Side-chain swaps in a nanobody against a restriction endonuclease subunit

Our target is restriction endonuclease subunit R from Microbacterium, possibly a single domain of it: VPQLSAASRVGARGIRLPIGQAGTELLTLLQPLLHELDLVLYEEIQGQQAPNNPSVAPALDAIAGLADERVRVLVDISMLMPALPVTYLHELRQGGVPSDLLARLENDWRDPATHDAVTALLRAGKIPPRIHTLFMNLLIRFGRSDAADLQGILPLVGAFHLKFWDLDDDGGRVSQPLHDLGSLLRGTGFTGTLTSEWGGHEWLQDDPTEMTRSHLALAGAALAEPALVEPAPAARAAL

Our starting nanobody, numbered sequentially rather than by an antibody scheme, is: DVQLVESGGGLVQPGGSLRLSCAASESIFRADFLAWYRQGPGEQRELVAVILPFDKIDYADSVKGRFTISRDNAKNMVYLLMSNLRPEDTAVYYCNRNDDQPWGQGTQVTVSS

Modelled complex:
Amino acid sequence: VPQLSAASRVGARGIRLPIGQAGTELLTLLQPLLHELDLVLYEEIQGQQAPNNPSVAPALDAIAGLADERVRVLVDISMLMPALPVTYLHELRQGGVPSDLLARLENDWRDPATHDAVTALLRAGKIPPRIHTLFMNLLIRFGRSDAADLQGILPLVGAFHLKFWDLDDDGGRVSQPLHDLGSLLRGTGFTGTLTSEWGGHEWLQDDPTEMTRSHLALAGAALAEPALVEPAPAARAAL
Amino acid sequence: DVQLVESGGGLVQPGGSLRLSCAASESIFRADFLAWYRQGPGEQRELVAVILPFDKIDYADSVKGRFTISRDNAKNMVYLLMSNLRPEDTAVYYCNRNDDQPWGQGTQVTVSS
Repeated sequence: VPQLSAASRVGARGIRLPIGQAGTELLTLLQPLLHELDLVLYEEIQGQQAPNNPSVAPALDAIAGLADERVRVLVDISMLMPALPVTYLHELRQGGVPSDLLARLENDWRDPATHDAVTALLRAGKIPPRIHTLFMNLLIRFGRSDAADLQGILPLVGAFHLKFWDLDDDGGRVSQPLHDLGSLLRGTGFTGTLTSEWGGHEWLQDDPTEMTRSHLALAGAALAEPALVEPAPAARAAL
Repeated sequence: DVQLVESGGGLVQPGGSLRLSCAASESIFRADFLAWYRQGPGEQRELVAVILPFDKIDYADSVKGRFTISRDNAKNMVYLLMSNLRPEDTAVYYCNRNDDQPWGQGTQVTVSS
């Protein structure tokens, strides 16, 4: 029972494609049908697909050029990882990822040297076979963009997937992207959807419904600007 | 259930060329990555070439400059063009993608005079 079957719909009525999959010609052809059927087509950016990436930008320009509320961008916050999921790191350790690389992954996810070390392991042909598919997430699913990188495309965005993997929030690794998203959206008039999407089924056996419920509670709190609540009181505030 | 079937292997002399093909039973456009691997006698399976999102391509150092990975989404095909083949390229070659499908039977490439 994959979490995809338990995930909320994208928008009220929407179709989801990877960014750039349709191309301008097909998008133009589909516009009348989308309006007739009351549907929105979302092209999704996720992981390492930052808006300023030269491979992504032409697809974003195509959507902007259509100027159609029924052809929009969906943003998956998997691109905003301050650190990797705790349970994912555990699986890599159990799978035999070299200890020096694992230390970088645990402590320095956003450091370019960490990304070079990941690529070096791939190029040396040394990815442990037992966790090969899971390891490939380091090259695909986990991004290192900042929420501010999304600011220029917000007029095109109609939905967000609040991707999460586990709920171990050590150091804010789950909640910080949500705080950052809330800060980004404040005052913008964003009226689209925010949908919890659990990705942990690849290595966890948790109940997708319970994981989603728990995540929605965390996300609701984080998006409501808990970071604007005064930090742990100073000594005098302990009064 | 995606099936990936490798073909195009054979016996070739050093310096020769081969093109391997990987046919998929359903669209490869949705795959997170597409890759070729190889396993030589008594060796661990190793990555040879990969297409990452937005056609970012990478190669194992041992084949860089000699092998070219490509895809044809309309035909659901992934290719590996191998040139300037060497005896150490002798292996069973496999294709794969990100969805934990079982490995196929592979296609044997033998480089020998």

Every structure and binding effect here comes from prediction, not measurement.

We begin with the starting nanobody as our template. Predicted binding after F29N, D58Q, N98G and D100H is much weaker. In the template, CDR1's Phe29 rests on target Gln21, and CDR2's Asp58 forms a salt bridge with target Arg123. The two CDR3 residues make little contact. The variant gives up an aromatic ring and a charge pair and has no reliable pose, but we cannot single out one swap among four.

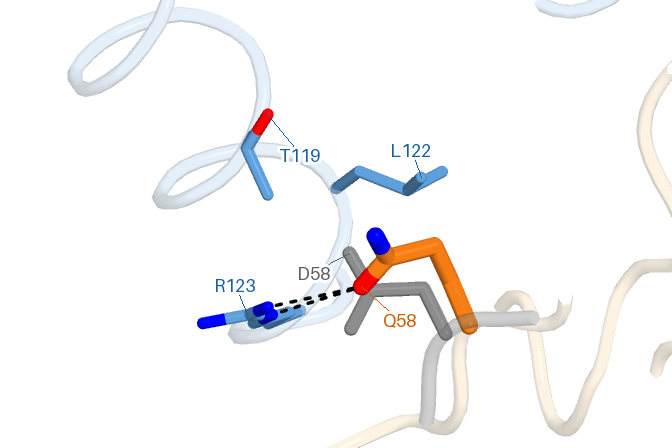
D58Q near target Thr119, Leu122 and Arg123, with the old side chain gray, the new one orange and the target blue. Each close-up shows one of several predicted models, with close polar atoms joined by dashes; only those that persist from model to model count as bonds in the text.

Next we evaluate L52I with F54D, which are predicted to hurt binding badly. In CDR2, Leu52 lies against target Ile140, while Phe54 touches target Ile19, Gln49, Ser55 and Val56. The variant cannot be placed with confidence. A charge may be costly in that uncharged patch, though isoleucine's different branching could also matter.

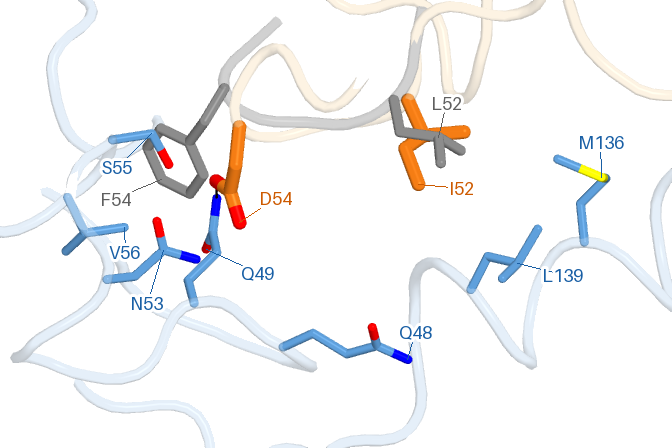
F54D and L52I with target Gln49, Ser55, Val56, Met136 and Leu139.

Introduce V50G and what you get is a steep decline in predicted binding. This CDR2 valine only grazes target Leu122 and Met136, so contacts hardly explain why the pose becomes uncertain. Perhaps it supports its neighbors, and glycine leaves a gap or loosens the backbone.

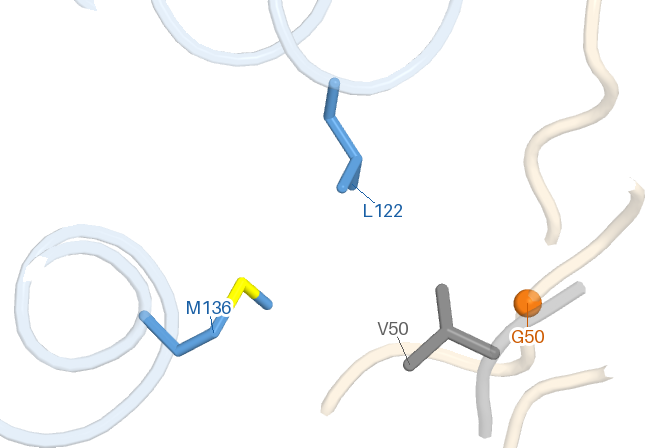
V50G beside target Leu122 and Met136.

Adding F29N, R30N, D32N and L52K to the binder should make binding much weaker. In CDR1, Phe29 and, marginally, Arg30 meet target Gln21, while Asp32 touches target Ile140 and pairs with Arg141. No dependable pose emerges. The swaps remove that charge pair and put lysine where leucine met Ile140, and either could contribute.

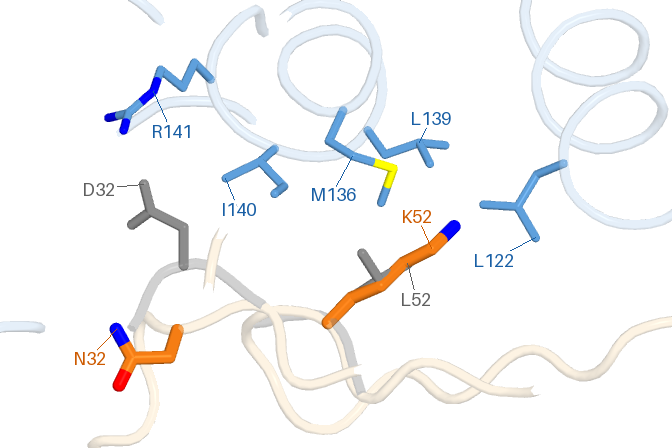
L52K and D32N, laid onto the template's pose, with target Leu139, Ile140 and Arg141.

The variant with F29T, R30S, D32F and L52S underperforms the template by a wide margin in predicted binding. The same four positions change, again without a settled pose. Both attempts replace the binder's greasy Phe29 and Leu52 with polar residues and remove Asp32's charge, so we cannot separate these effects.

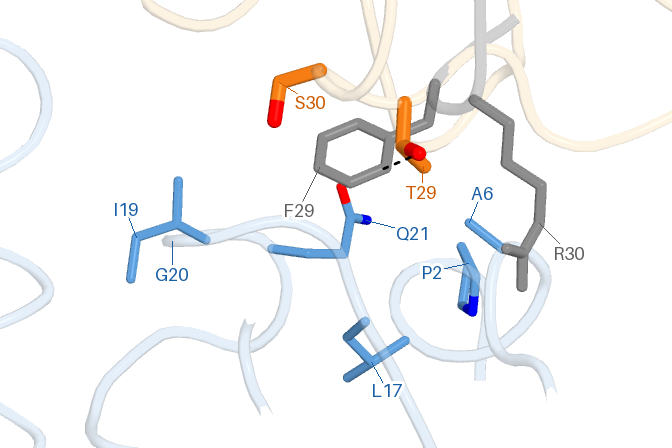
F29T and R30S near target Ala6, Leu17 and Gln21.

For binding to the target, F33V with D100L is predicted to be very detrimental. CDR1's Phe33 covers Met136 and Ile140, one turn apart on a target helix, whereas binder Asp100 has no lasting contact. With no trustworthy pose, we can only suspect that valine is too short to cover that surface.

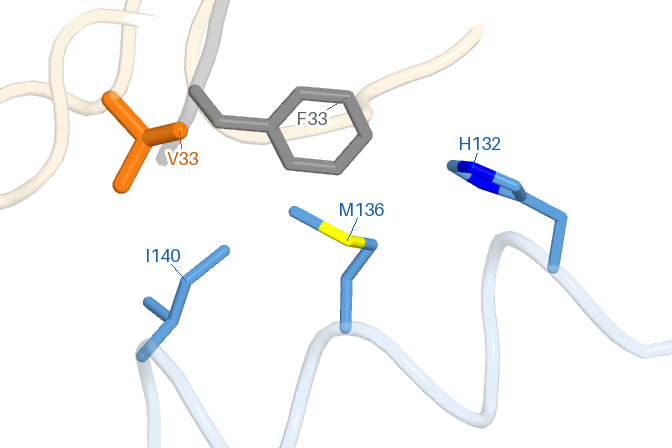
F33V facing target His132, Met136 and Ile140.

Predicted binding after D58P is much weaker, and the pose is again uncertain. Proline cannot keep the salt bridge to target Arg123, and it also restricts the binder's backbone. Either cost could account for the result.

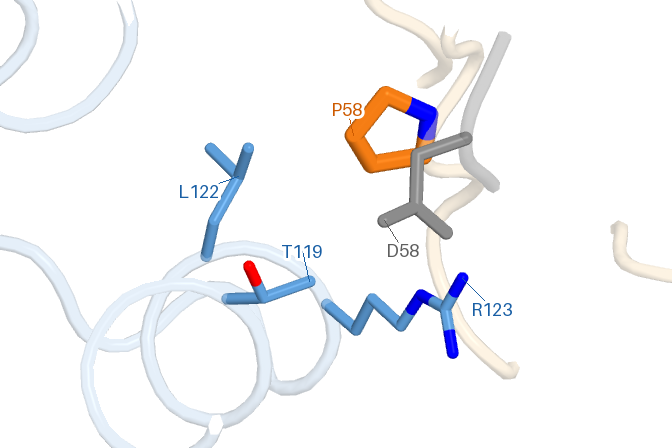
D58P near target Thr119, Leu122 and Arg123.

We now evaluate F54Y, which in the prediction neither helps nor hurts binding appreciably. Tyrosine keeps contact with target Ile19, Gln49 and Ser55, gains a hydrogen bond to Gln49 and loses Val56. The gain and loss may cancel, and our template stays unchanged.

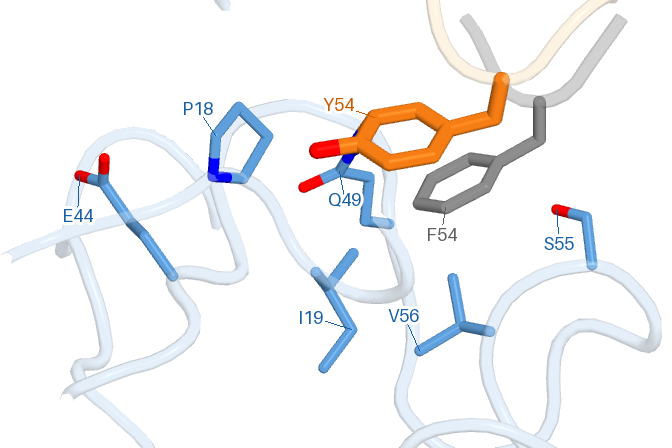
F54Y among target Ile19, Gln49, Ser55 and Val56.

Introduce F54L and what you get is a large improvement in predicted binding. Leucine holds on to target Gln49, Ser55 and Val56 but lets go of Ile19. Since it finds no new partner, the contacts alone do not explain the gain. A smaller, more flexible hydrophobic group may fit this site more comfortably than either ring. Leu54 enters the template.

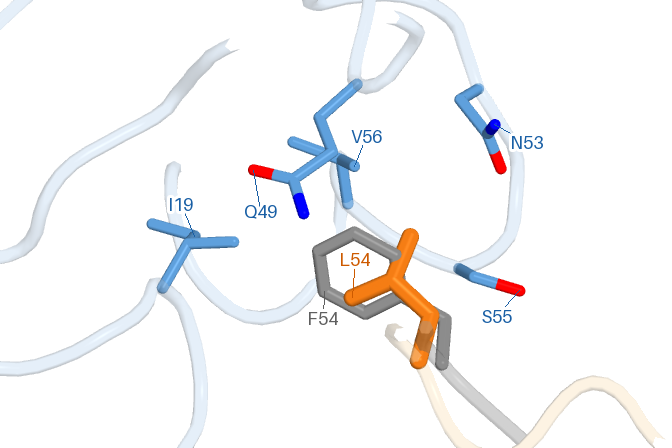
F54L among target Ile19, Gln49, Ser55 and Val56.

Adding F29I, R30F, F33W and D58E should make binding tighter. Binder Arg30 has no stable partner in this template, but Phe30 lies on Leu17 and Pro18 of a target strand. Ile29 keeps target Gln21 while giving up Leu17, and Trp33 still covers Met136 and Ile140. Glu58 preserves the salt bridge to target Arg123 and the contact with Leu122.

Elsewhere, binder Gln44 loses target Pro129, and binder Lys64 comes close to the like charge of Arg123. The new hydrophobic contact at position 30 plausibly outweighs those costs, but the credit belongs to the group. All four swaps go into the template.

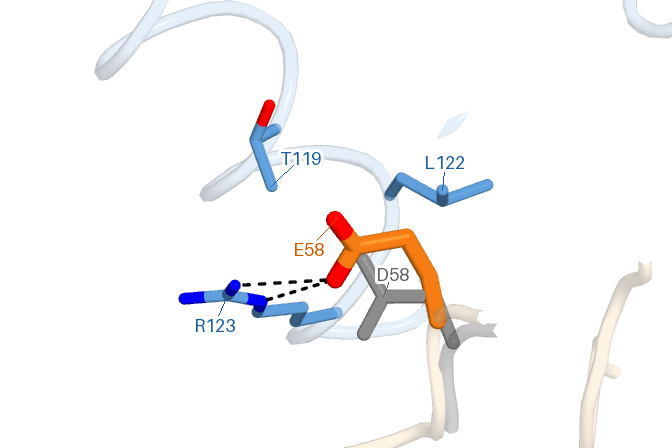
D58E near target Thr119, Leu122 and Arg123.

The D32V, L54Y variant's predicted binding falls far short of the template's. Binder Val32 keeps target Ile140 but loses the salt bridge to Arg141. Tyr54 touches the same three target residues as leucine. We have seen tyrosine roughly match phenylalanine here and leucine do much better, so restoring a ring may explain much of the drop.

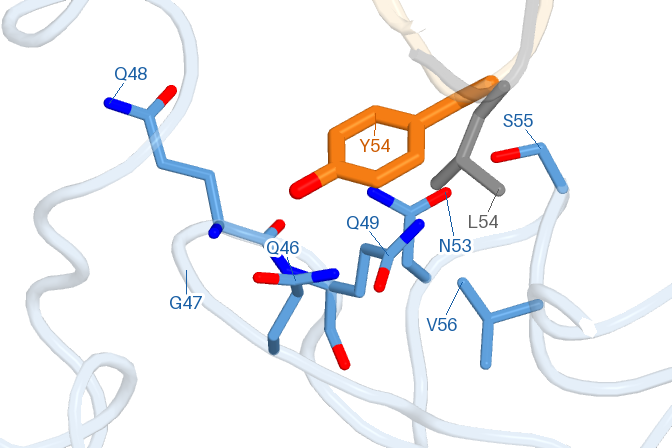
L54Y near target Gln49, Ser55 and Val56.

For binding to the target, D32M with D99G is predicted to be beneficial. Binder Met32 also gives up the salt bridge, yet it lies against both Ile140 and Arg141 of the target. So that charge pair is dispensable in this setting, perhaps because methionine reaches farther than valine. In CDR3, Gly99 brushes target Thr133 where aspartate had no consistent contact, and binder Phe30 gains target Ala6 and Ala7. Either swap could be responsible, and the template takes both.

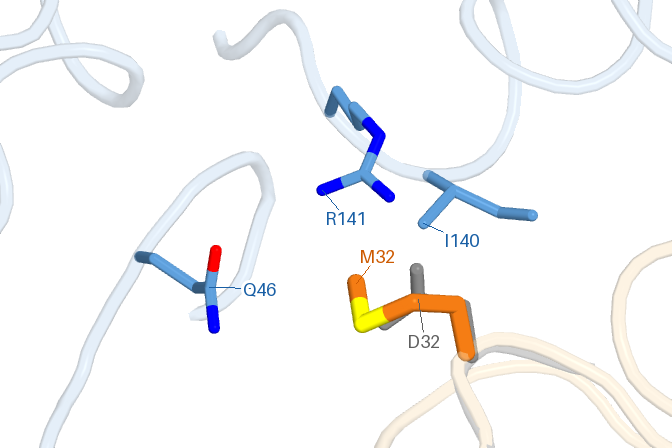
D32M near target Gln46, Ile140 and Arg141.

Predicted binding after S27T is weaker. This CDR1 serine just skims target Ala6, whereas threonine makes a hydrogen bond to the backbone of target Pro2. Meanwhile, binder Phe30 loses Ala6 and Ala7. The new bond seems to come at the price of packing nearby, and we keep serine.

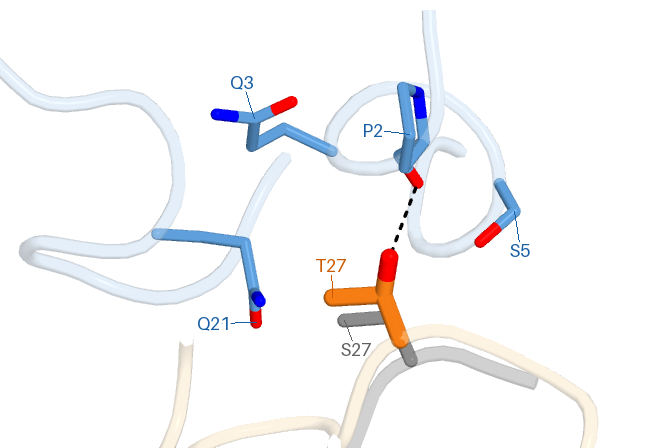
S27T, with the old binder laid onto the new pose, near target Pro2, Gln3, Ser5 and Gln21.

We evaluate W33T with G99T, and the pair is predicted to hurt binding severely. Binder Trp33 now spans target Thr133, Met136 and Ile140, with Gly99 just reaching Thr133. The variant has no convincing pose. As with valine earlier, a small residue at 33 probably leaves the helix uncovered, although neither was tried alone.

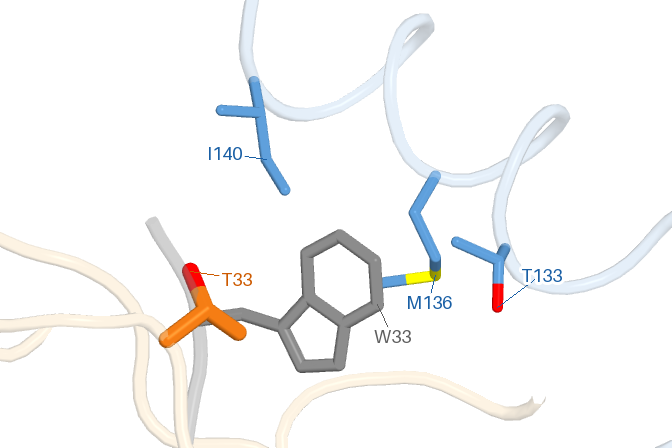
W33T, laid onto the template's pose, facing target Thr133, Met136 and Ile140.

The best design overall carries F29I, R30F, D32M, F33W, F54L, D58E and D99G. Its predicted binding is far better than the start's, and its interface is modelled with confidence. Its sequence is: DVQLVESGGGLVQPGGSLRLSCAASESIIFAMWLAWYRQGPGEQRELVAVILPLDKIEYADSVKGRFTISRDNAKNMVYLLMSNLRPEDTAVYYCNRNGDQPWGQGTQVTVSS

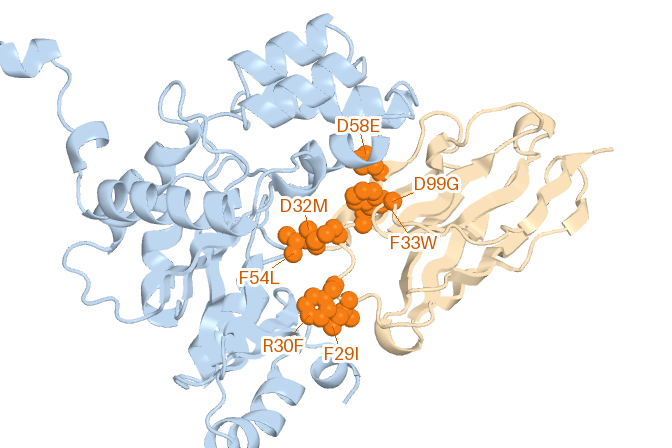
The whole final complex, with the target pale blue, the binder pale orange and side chains that differ from the start as orange spheres.

So what does this target want? The predictions favor hydrophobic cover over its helical surface around Met136 and Ile140, supplied by a large aromatic at binder position 33 together with Met32, Leu52 and Pro53. They favor leucine over a ring at 54, against target Gln49, Ser55 and Val56, which is the clearest gain from a single swap. They also favor Phe30 across target Ala6, Ala7 and the strand from Arg16 to Pro18, with Ile29 beside it.

At target Arg123, they favor an acidic side chain at binder position 58, with framework Asp61 making a backbone hydrogen bond. Framework Tyr37, Leu47 and Asn73 meet target His132, Leu122 and Gln21 respectively, though none was varied.

The predictions argue against glycine at binder position 50, proline at 58 and threonine at 27. Less certainly, since those swaps came in groups, they discourage small residues at 33, polar ones at 29 and 52, and a charge at 54. Here they favor well-fitting nonpolar side chains over an extra hydrogen bond that costs packing.